# Substitutions in a nanobody against a putative bacterial tRNA methyltransferase

The surface covered by this nanobody is a patch of loops, strands and helical residues on a putative bacterial tRNA (cytidine(34)-2'-O)-methyltransferase, mixing hydrophobic side chains, charged groups and accessible backbone. All structures and binding effects described here were computed, and none was measured.

Target sequence: MLKVVLYQPEIPQNAGNIARTCAAAGLELHLVRPLGFQWASPKLRRAGLDYWSELHYTLHDSWEAFLARLPDSAQVWAFSSKVSTRYSQVRYGPEDYLLFGPESRGLPQAVLERFPAVTIPMPGRGGRSLNLAVAVGIGVYEALRQLEFQVR

Starting nanobody sequence: QVQLVESGGGVVQTGDSLMLSCTVSGHIFSVIIMGWFRQTPRKQREFVAAINPNGTLTIYGNSVKGRFTVSRDNAKNMVYLRMNSLKPEDTAVYFCAVKERGAFLRESEDSYEYWGQGTQVTVSS

Predicted complex (target, then binder):
């Protein structure tokens, strides 16, 4: 099962929309504290609606707690605008982790240094980043496309 | 196909320095773990060094720690092994290797999926 990891997400509506995507795509969701919102926030519940009860998700107390539970064989792909390797150029496996940073600052350098990093190209002029829920959807569906939508 | 080509081997004297290079093709170099191993004729491959994808984390075999330095240049698809204070015991065929998957640096040769043909290093006393 592919896994989405949100590093210290800040906006409950994005987390709710990502939960909906993960439920629809058959993915695990991992959230790494601290969060920028209360877990029981009405905004989080409204954004996710009924999907939270159907979703396999884990709250991790810290980045260090997440790393301690990460299997030795785990493949992690860090999504960042700070690198040049395109997200579509790498090979995704069915048990891979797709890691995304907080909305306001992205993944910290110490995190980016630990894992291979990829970028979603933005050929337009103007904005420098994608909405987090949109970036997650793009990354997830490229990985699913490569796996021929066979999540087991 | 992934291909690895080592270069820079040769015959040197005790106390000399030497730098090995490895070029990697057929994979996105910036996302793979690279390792260096060495082998003498009657022994198993010995772990020498490994380096993570962006070059910030390294590990070394005990026999080379403090004398050897692994580095990489992702723009050139190259990994390097600088060998200082060479000893006759460092005489071996040196191999670069790719660990295509997984989050962690490993010393076990079984963790590495693709191997070069090797380059000979001979250290005279």
């Amino acid at each position: 099962m592919l896994k989405v990891v949100l590093y210290q997400p800040e906006i409950p509506q994005n987390a709710g929309n990502i939960a909906r995507t993960c439920a629809a795509a058959g993915l695990e969701l991992h959230l790494v504290r601290p969060l920028g919102f209360q877990w029981a926030s009405p905004k989080l519940r409204r954004a996710g609606l009924d999907y939270w009860s159907e979703l396999h998700y884990t709250l991790h107390d810290s980045w260090e707690a997440f790393l301690a539970r990460l299997p030795d064989s785990a493949q992690v792909w860090a999504f960042s605008s700070k690198v040049s390797t395109r997200y579509s150029q790498v090979r995704y496996g069915p048990e891979d982790y797709l890691l995304f940073g907080p909305e306001s600052r992205g993944l910290p350098q110490a995190v980016l240094e630990r894992f291979p990093a990829v970028t979603i190209p933005m050929p337009g002029r103007g904005g420098r980043s994608l909405n987090l829920a949109v970036a997650v959807g793009i990354g997830v569906y490229e990985a699913l496309r490569q796996l021929e939508f066979q999540v087991r | 196909q992934v291909q690895l080509v080592e270069s820079g081997g040769g015959v040197v004297q005790t106390g000399d320095s030497l730098m090995l290079s490895c070029t990697v093709s057929g994979h996105i170099f910036s996302v793979i773990i690279m390792g260096w191993f060495r082998q003498t004729p009657r022994k198993q491959r010995e772990f020498v060094a490994a380096i993570n994808p962006n070059g910030t984390l390294t590990i070394y075999g005990n026999s080379v720690k403090g004398r050897f330095t692994v580095s990489r240049d992702n723009a050139k698809n190259m990994v390097y092994l600088r060998m200082n204070s060479l000893k006759p015991e460092d005489t071996a065929v040196y191999f670069c290797a790719v660990k295509e998957r997984g989050a962690f640096l490993r010393e076990s040769e079984d963790s590495y999926e693709y191997w070069g043909q090797g380059t000979q290093v001979t250290v005279s006393s």

In the starting model, CDR1 lay against target W77, T85, Q89, V90 and P116. CDR2 met target E113 and P116, while CDR3 ran along target L70 to Q75 and reached D96 and F115. Residues are numbered sequentially along each chain, rather than by an antibody scheme. Each round made one substitution in the incumbent, the best design up to that point.

## Round 1: G102→L

Binder G102, in CDR3, hydrogen-bonded through its backbone to Q75 on a target strand. Relative to the incumbent, G102→L made the predicted interaction far weaker. No reliable pose emerged, so new contacts could not be assigned. Glycine may be needed here for its small size or backbone freedom.

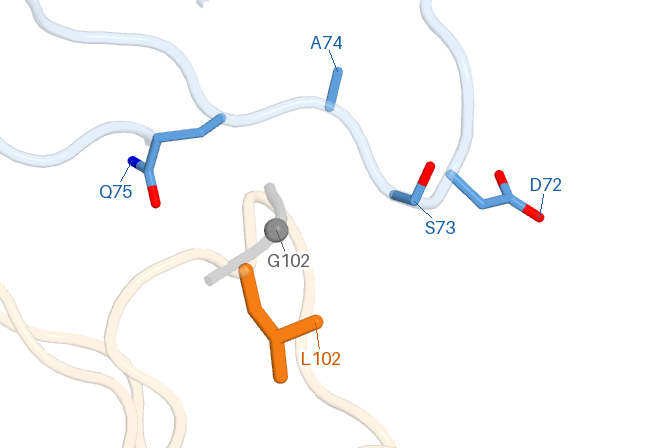
G102→L near target D72, S73, A74 and Q75, with the old side chain in gray, the new one in orange and target residues in blue. These views use one predicted model apiece and draw its polar contacts as dashes; the discussion ignores those that don't recur across predictions.

## Round 2: F104→W

Binder F104, also in CDR3, rested on target loop residues L70 and D72. In essence, F104→W left predicted binding unmoved, and the incumbent stayed. Tryptophan kept both contacts and reached target L67 and R114, suggesting that there was room for a larger ring but little to gain from it.

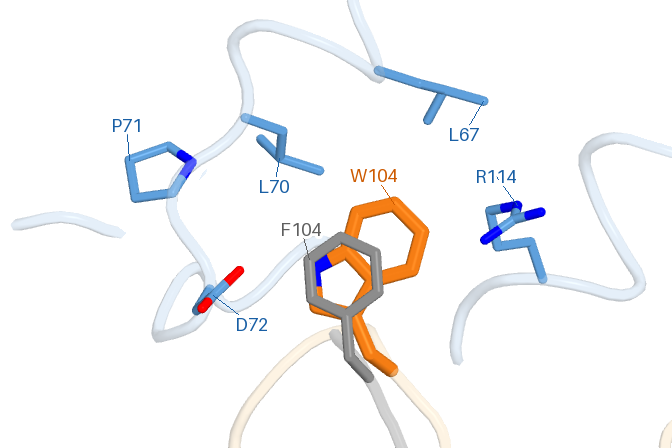
F104→W beside target L67, L70, P71, D72 and R114.

## Round 3: N54→R

In CDR2, binder N54 lay against the target's helical E113 and hydrogen-bonded to its backbone. With the incumbent as the baseline, N54→R raised predicted affinity, and it was carried forward. Arginine still leaned on E113 but lost the hydrogen bond. A positive charge near the glutamate may have helped, although no salt bridge appeared.

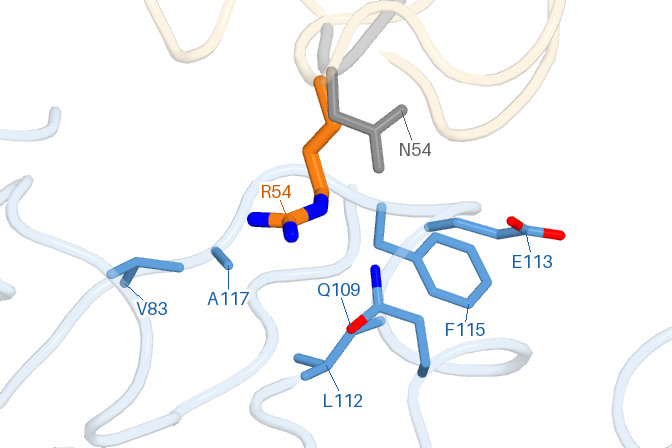
N54→R among target V83, Q109, L112, E113, F115 and A117.

## Round 4: R101→Y

Binder R101, in CDR3, packed against target Q75, hydrogen-bonded to the backbone of R91 and formed a salt bridge with D96. The model suggested that R101→Y left affinity far lower than before. The variant could not be placed on the target with confidence. Tyrosine cannot pair with an aspartate as arginine does, so an anchor had probably been removed.

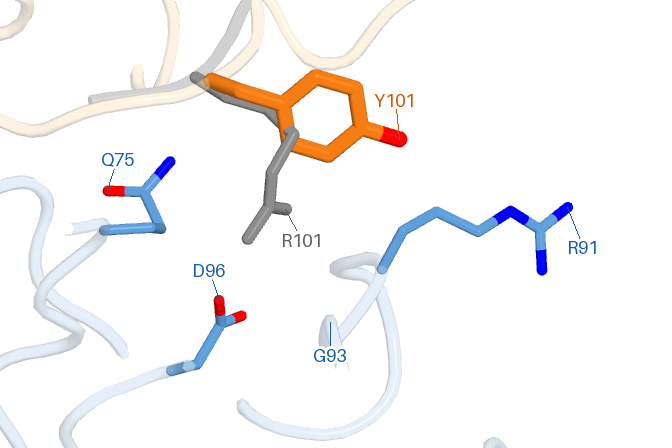
R101→Y with target Q75, R91, G93 and D96.

## Round 5: N52→T

Binder N52, in CDR2, donated a hydrogen bond to the backbone of target E113. With N52→T, the modelled association seemed to hold, and asparagine was retained. Threonine only grazed target E113 and R114, but binder R54 gained a hydrogen bond to the backbone of target L112, perhaps in compensation. Contact with target V90 also passed from binder V31 to I28.

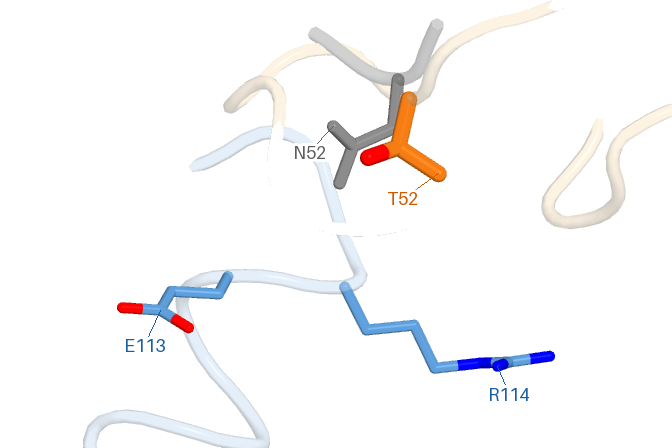
N52→T next to target E113 and R114.

## Round 6: R106→K

Binder R106, in CDR3, formed a salt bridge with target D72. Compared with the incumbent, R106→K strengthened the predicted interaction, and it joined R54 in the new incumbent. Lysine made the same salt bridge. Either positive side chain evidently suited the aspartate, and the contacts did not explain the preference.

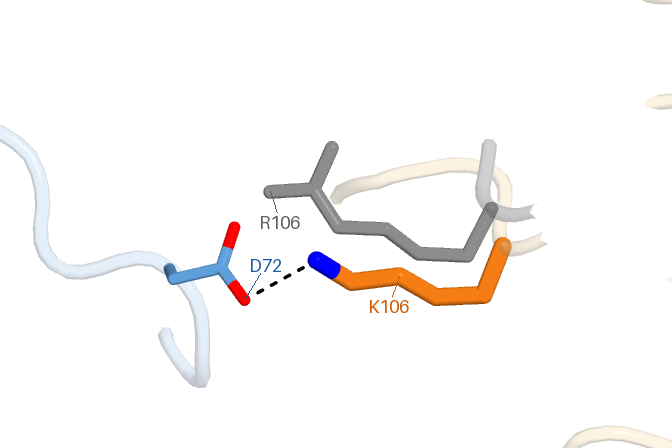
R106→K opposite target D72.

## Round 7: T56→A

Binder T56, in CDR2, both packed against target E113 and hydrogen-bonded to its backbone. In short, T56→A pushed predicted binding sharply upward, so the incumbent now carried R54, A56 and K106. Alanine kept the packing without the hydrogen bond, while binder N52 gained a bond to the backbone of target R114. The smaller side chain may have let CDR2 settle more favorably against the helix.

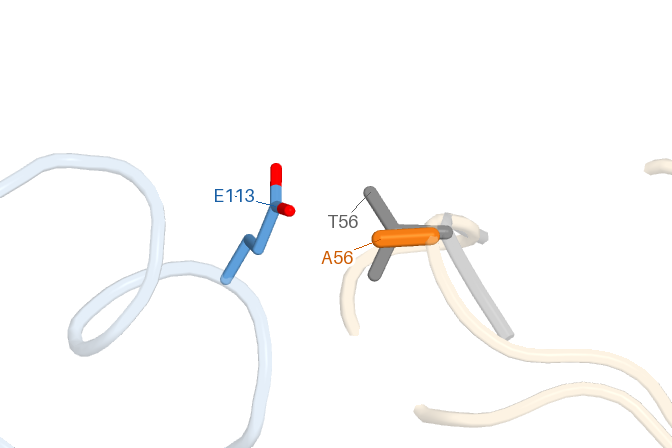
T56→A alongside target E113.

## Round 8: A103→P

Binder A103, in CDR3, made a backbone-to-backbone hydrogen bond with target A74 and touched F115. Against the incumbent's baseline, A103→P lowered predicted affinity and was set aside. Proline still touched F115, but the bond to A74 disappeared, plausibly because proline has no amide hydrogen to donate. Binder N52 also lost its bond to target R114, and a new salt bridge between binder E100 and target R91 did not make up the difference.

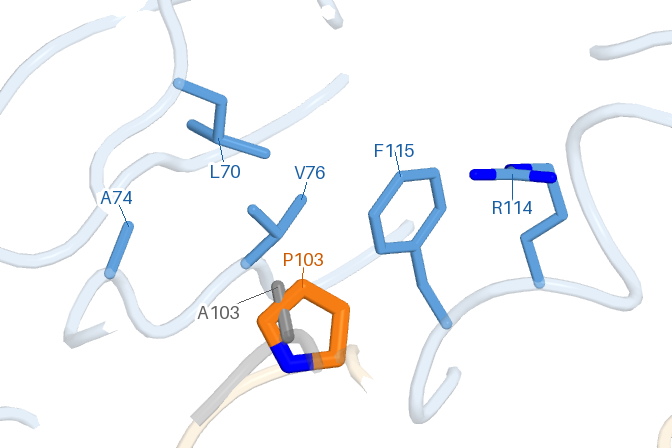
A103→P amid target L70, A74, V76, R114 and F115.

## Round 9: R54→W

The incumbent's R54 rested on target E113. According to the model, R54→W left affinity about where it was, and arginine stayed. Tryptophan spread across target V83, L112, E113 and A117, while the bond from binder N52 to target R114 was lost. Broader hydrophobic contact may have offset the loss of that bond and of the charge.

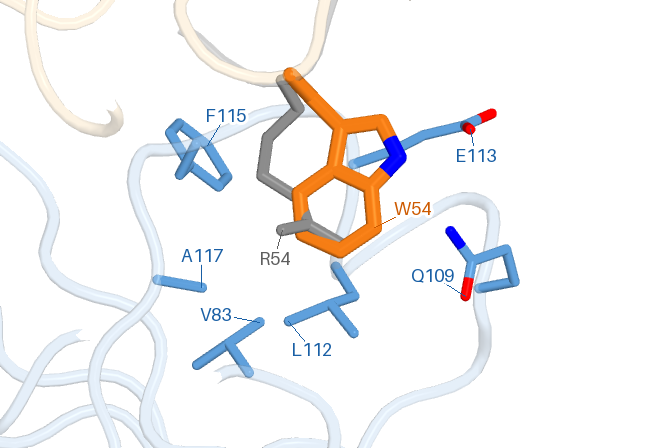
R54→W with target V83, Q109, L112, E113, F115 and A117.

## Round 10: V31→I

Binder V31, in CDR1, sat against a hydrophobic cluster formed by target W77, V90 and P116. With V31→I, the predicted association appeared essentially unchanged, and valine was kept. Isoleucine touched the same residues. Being similarly branched and only one carbon larger, it probably fitted in much the same way.

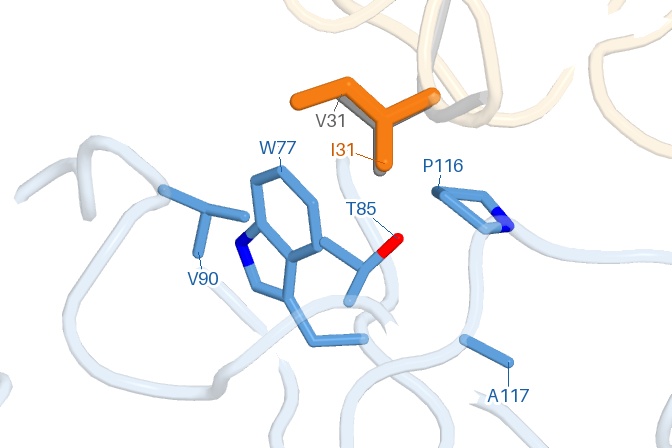
V31→I near target W77, T85, V90, P116 and A117.

## Round 11: G102→E

Binder G102 still made its backbone hydrogen bond to target Q75. Relative to the incumbent, G102→E greatly weakened the predicted interaction. As with leucine, no trustworthy pose was found. That a charged and a hydrophobic side chain fared alike pointed to crowding or backbone geometry as the likelier cause.

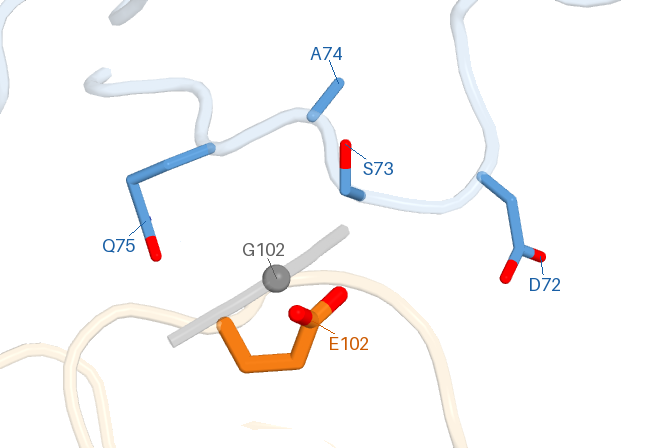
G102→E laid onto the earlier design's pose, with target D72, S73, A74 and Q75.

## Round 12: V31→Y

Binder V31 remained in contact with target W77, V90 and P116. Overall, V31→Y drove predicted binding steeply downward and was discarded. Tyrosine touched the same cluster, and binder K106 added packing against target D72, so the contacts alone did not account for the decline. The large ring may have fitted poorly where a compact side chain had sufficed.

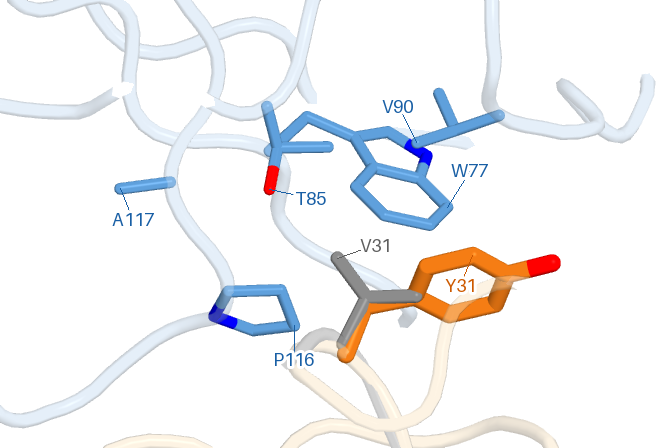
V31→Y against target W77, T85, V90, P116 and A117.

## Round 13: R54→F

Binder R54 had target E113 as its packing partner. Taking the incumbent as the reference, R54→F reduced predicted affinity, and it was not adopted. Phenylalanine touched only E113, and binder N52 lost its bond to target R114. The ring apparently gave up arginine's charge without gaining tryptophan's wider coverage.

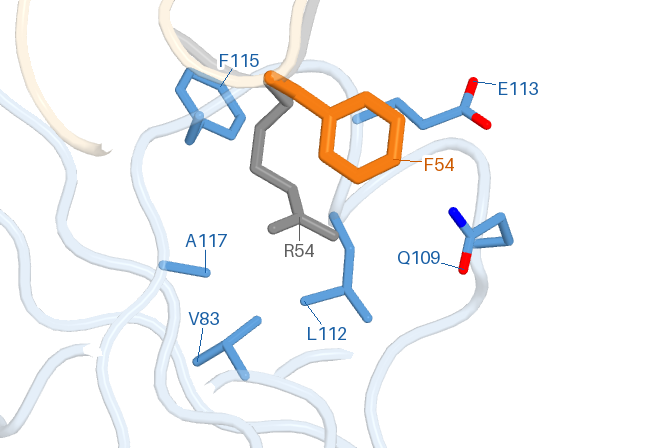
R54→F beside target V83, Q109, L112, E113, F115 and A117.

## Round 14: R101→Y

This substitution was repeated in an incumbent that had since acquired K106 and A56, and whose R101 still engaged target Q75, R91 and D96. The model again put affinity far lower with R101→Y. This time a pose was obtained, in which tyrosine merely brushed Q75 and made neither of arginine's polar links. The bonds from binder G102 to target Q75 and from binder N52 to target R114 also vanished, although binder R54 gained contact with target L112. Arginine therefore seemed to help hold the neighboring CDR3 backbone in place.

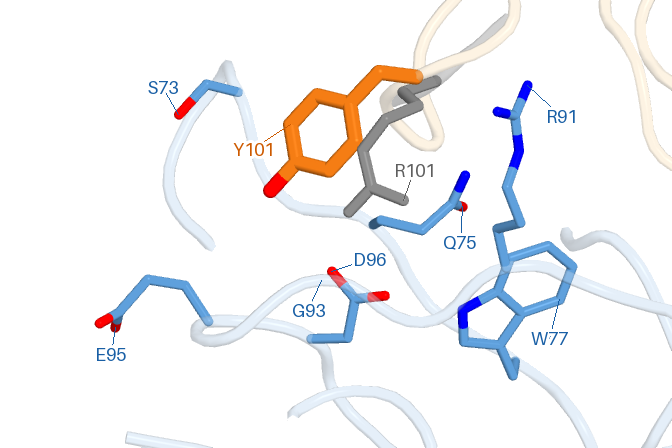
R101→Y with target S73, Q75, W77, R91, G93, E95 and D96.

## Round 15: R54→V

Binder R54 continued to lie along target E113. With R54→V, the modelled association seemed to deteriorate, leaving the incumbent in place. Valine kept contact with E113, but the bond between binder N52 and target R114 was lost. Short and neutral, valine presumably offered neither electrostatic attraction nor broad packing.

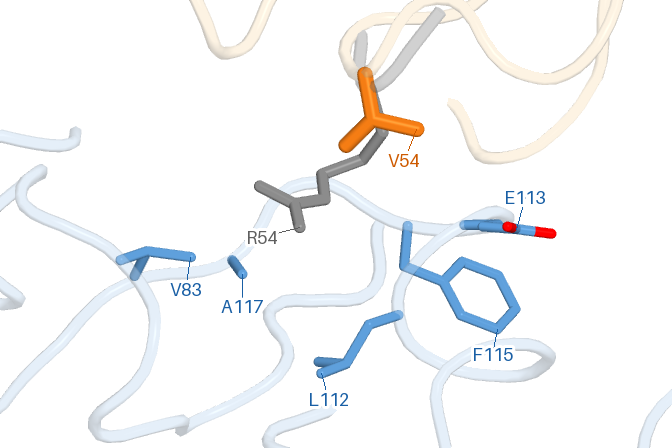
R54→V near target V83, L112, E113, F115 and A117.

## Round 16: R54→G

This substitution removed the binder side chain that packed against target E113. Compared with the incumbent, R54→G weakened the predicted interaction and was not kept. Glycine scarcely reached E113. The bond from binder N52 to target R114 survived here but had been lost with the tolerated tryptophan, so the side chain at position 54 probably mattered in its own right.

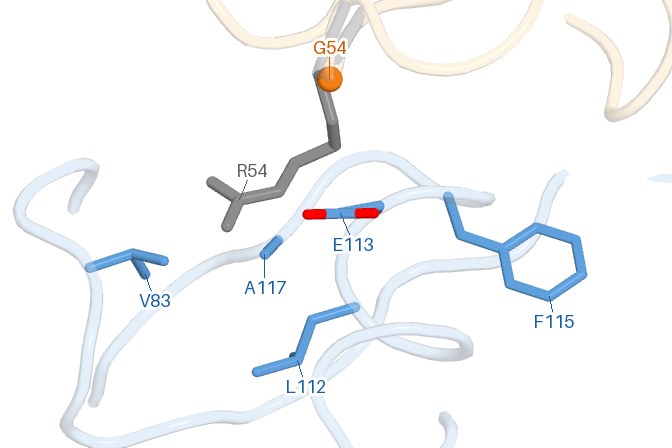
R54→G with target V83, L112, E113, F115 and A117.

## Round 17: V31→M

Binder V31 packed against target W77, V90 and P116, next to the hydrogen bond from binder S30 to target T85. On balance, V31→M moved predicted binding downward, and valine stayed. Methionine kept the cluster contacts and, along with binder I28, reached T85, but S30 lost its bond there. In CDR2, R54 gained packing and a backbone hydrogen bond with target L112, while N52 lost its bond to target R114. The longer chain may have nudged the binder into a less favorable position.

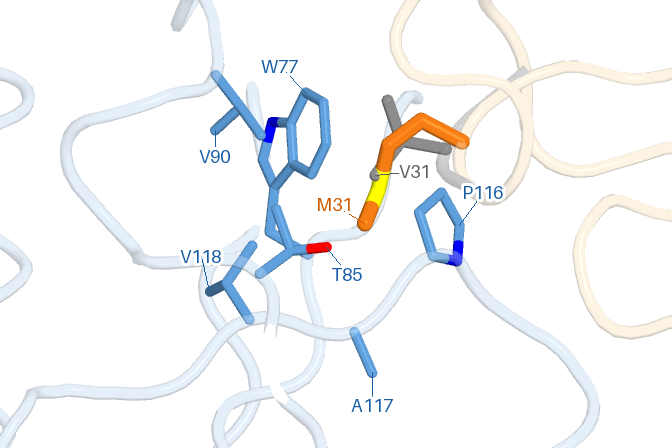
V31→M among target W77, T85, V90, P116, A117 and V118.

## Round 18: V31→N

Binder V31 presented a wholly nonpolar side chain to target W77, V90 and P116. With the incumbent as the baseline, V31→N lowered predicted affinity markedly and was dropped. Asparagine touched W77 and P116 but not V90. Binder I28 gained contact with target T85, and binder N52 lost its bond to target R114. Placing an amide against a hydrophobic cluster probably cost hydration without supplying a hydrogen-bond partner.

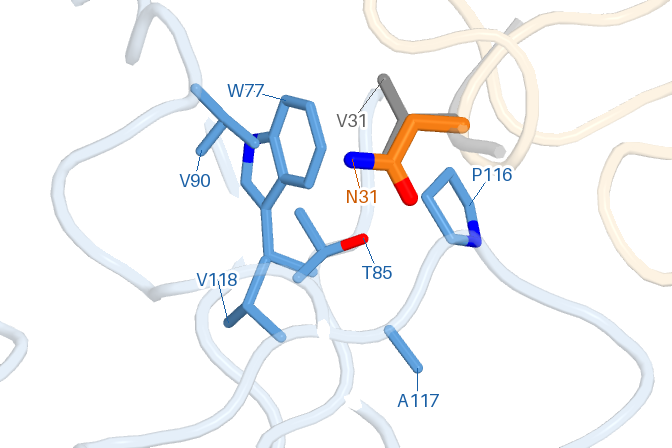
V31→N beside target W77, T85, V90, P116, A117 and V118.

## The resulting design and the target's preferences

The best design overall was the incumbent established in round 7, combining N54→R, R106→K and T56→A. Its predicted binding was far better than that of the starting nanobody, and its interface was modelled with confidence.

Final nanobody sequence: QVQLVESGGGVVQTGDSLMLSCTVSGHIFSVIIMGWFRQTPRKQREFVAAINPRGALTIYGNSVKGRFTVSRDNAKNMVYLRMNSLKPEDTAVYFCAVKERGAFLKESEDSYEYWGQGTQVTVSS

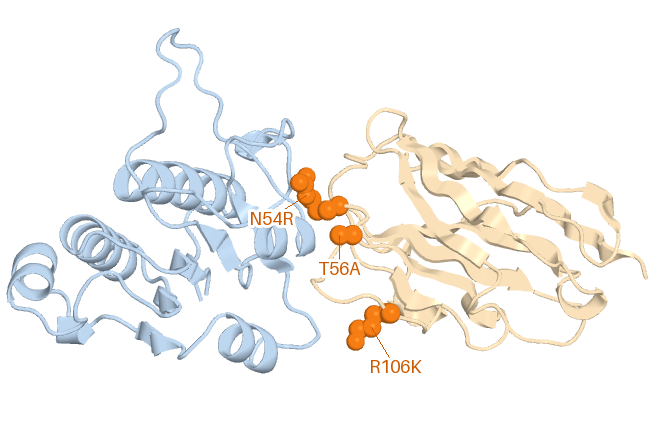
The final complex, with the target in pale blue, the binder in pale orange and side chains that differ from the start as orange spheres.

In CDR3, the predictions favored arginine at binder position 101 to engage target Q75, R91 and D96, followed by glycine at 102 and alanine at 103, whose backbones bonded to target Q75 and A74. Either phenylalanine or tryptophan served at 104 against target L70, and lysine was preferred to arginine at 106 opposite target D72.

In CDR1, they favored a compact, branched hydrophobic residue, valine or isoleucine, at position 31 against target W77, V90 and P116, with binder S30 bonded to target T85. In CDR2, the surface around target E113 was best met by arginine or tryptophan at 54 and by alanine rather than threonine at 56. Binder N52 bonded to the backbone of target E113 and R114, although threonine was tolerated when tried. Binder P53 and L57 rested on target P116 and R114, respectively, but were never varied.

The predictions argued most strongly against tyrosine at binder position 101, leucine or glutamate at 102, and tyrosine or asparagine at 31. They also disfavored proline at 103, methionine at 31, and asparagine, phenylalanine, valine or glycine at 54. Throughout, they favored a suitable fit and chemistry over simply touching more of the target.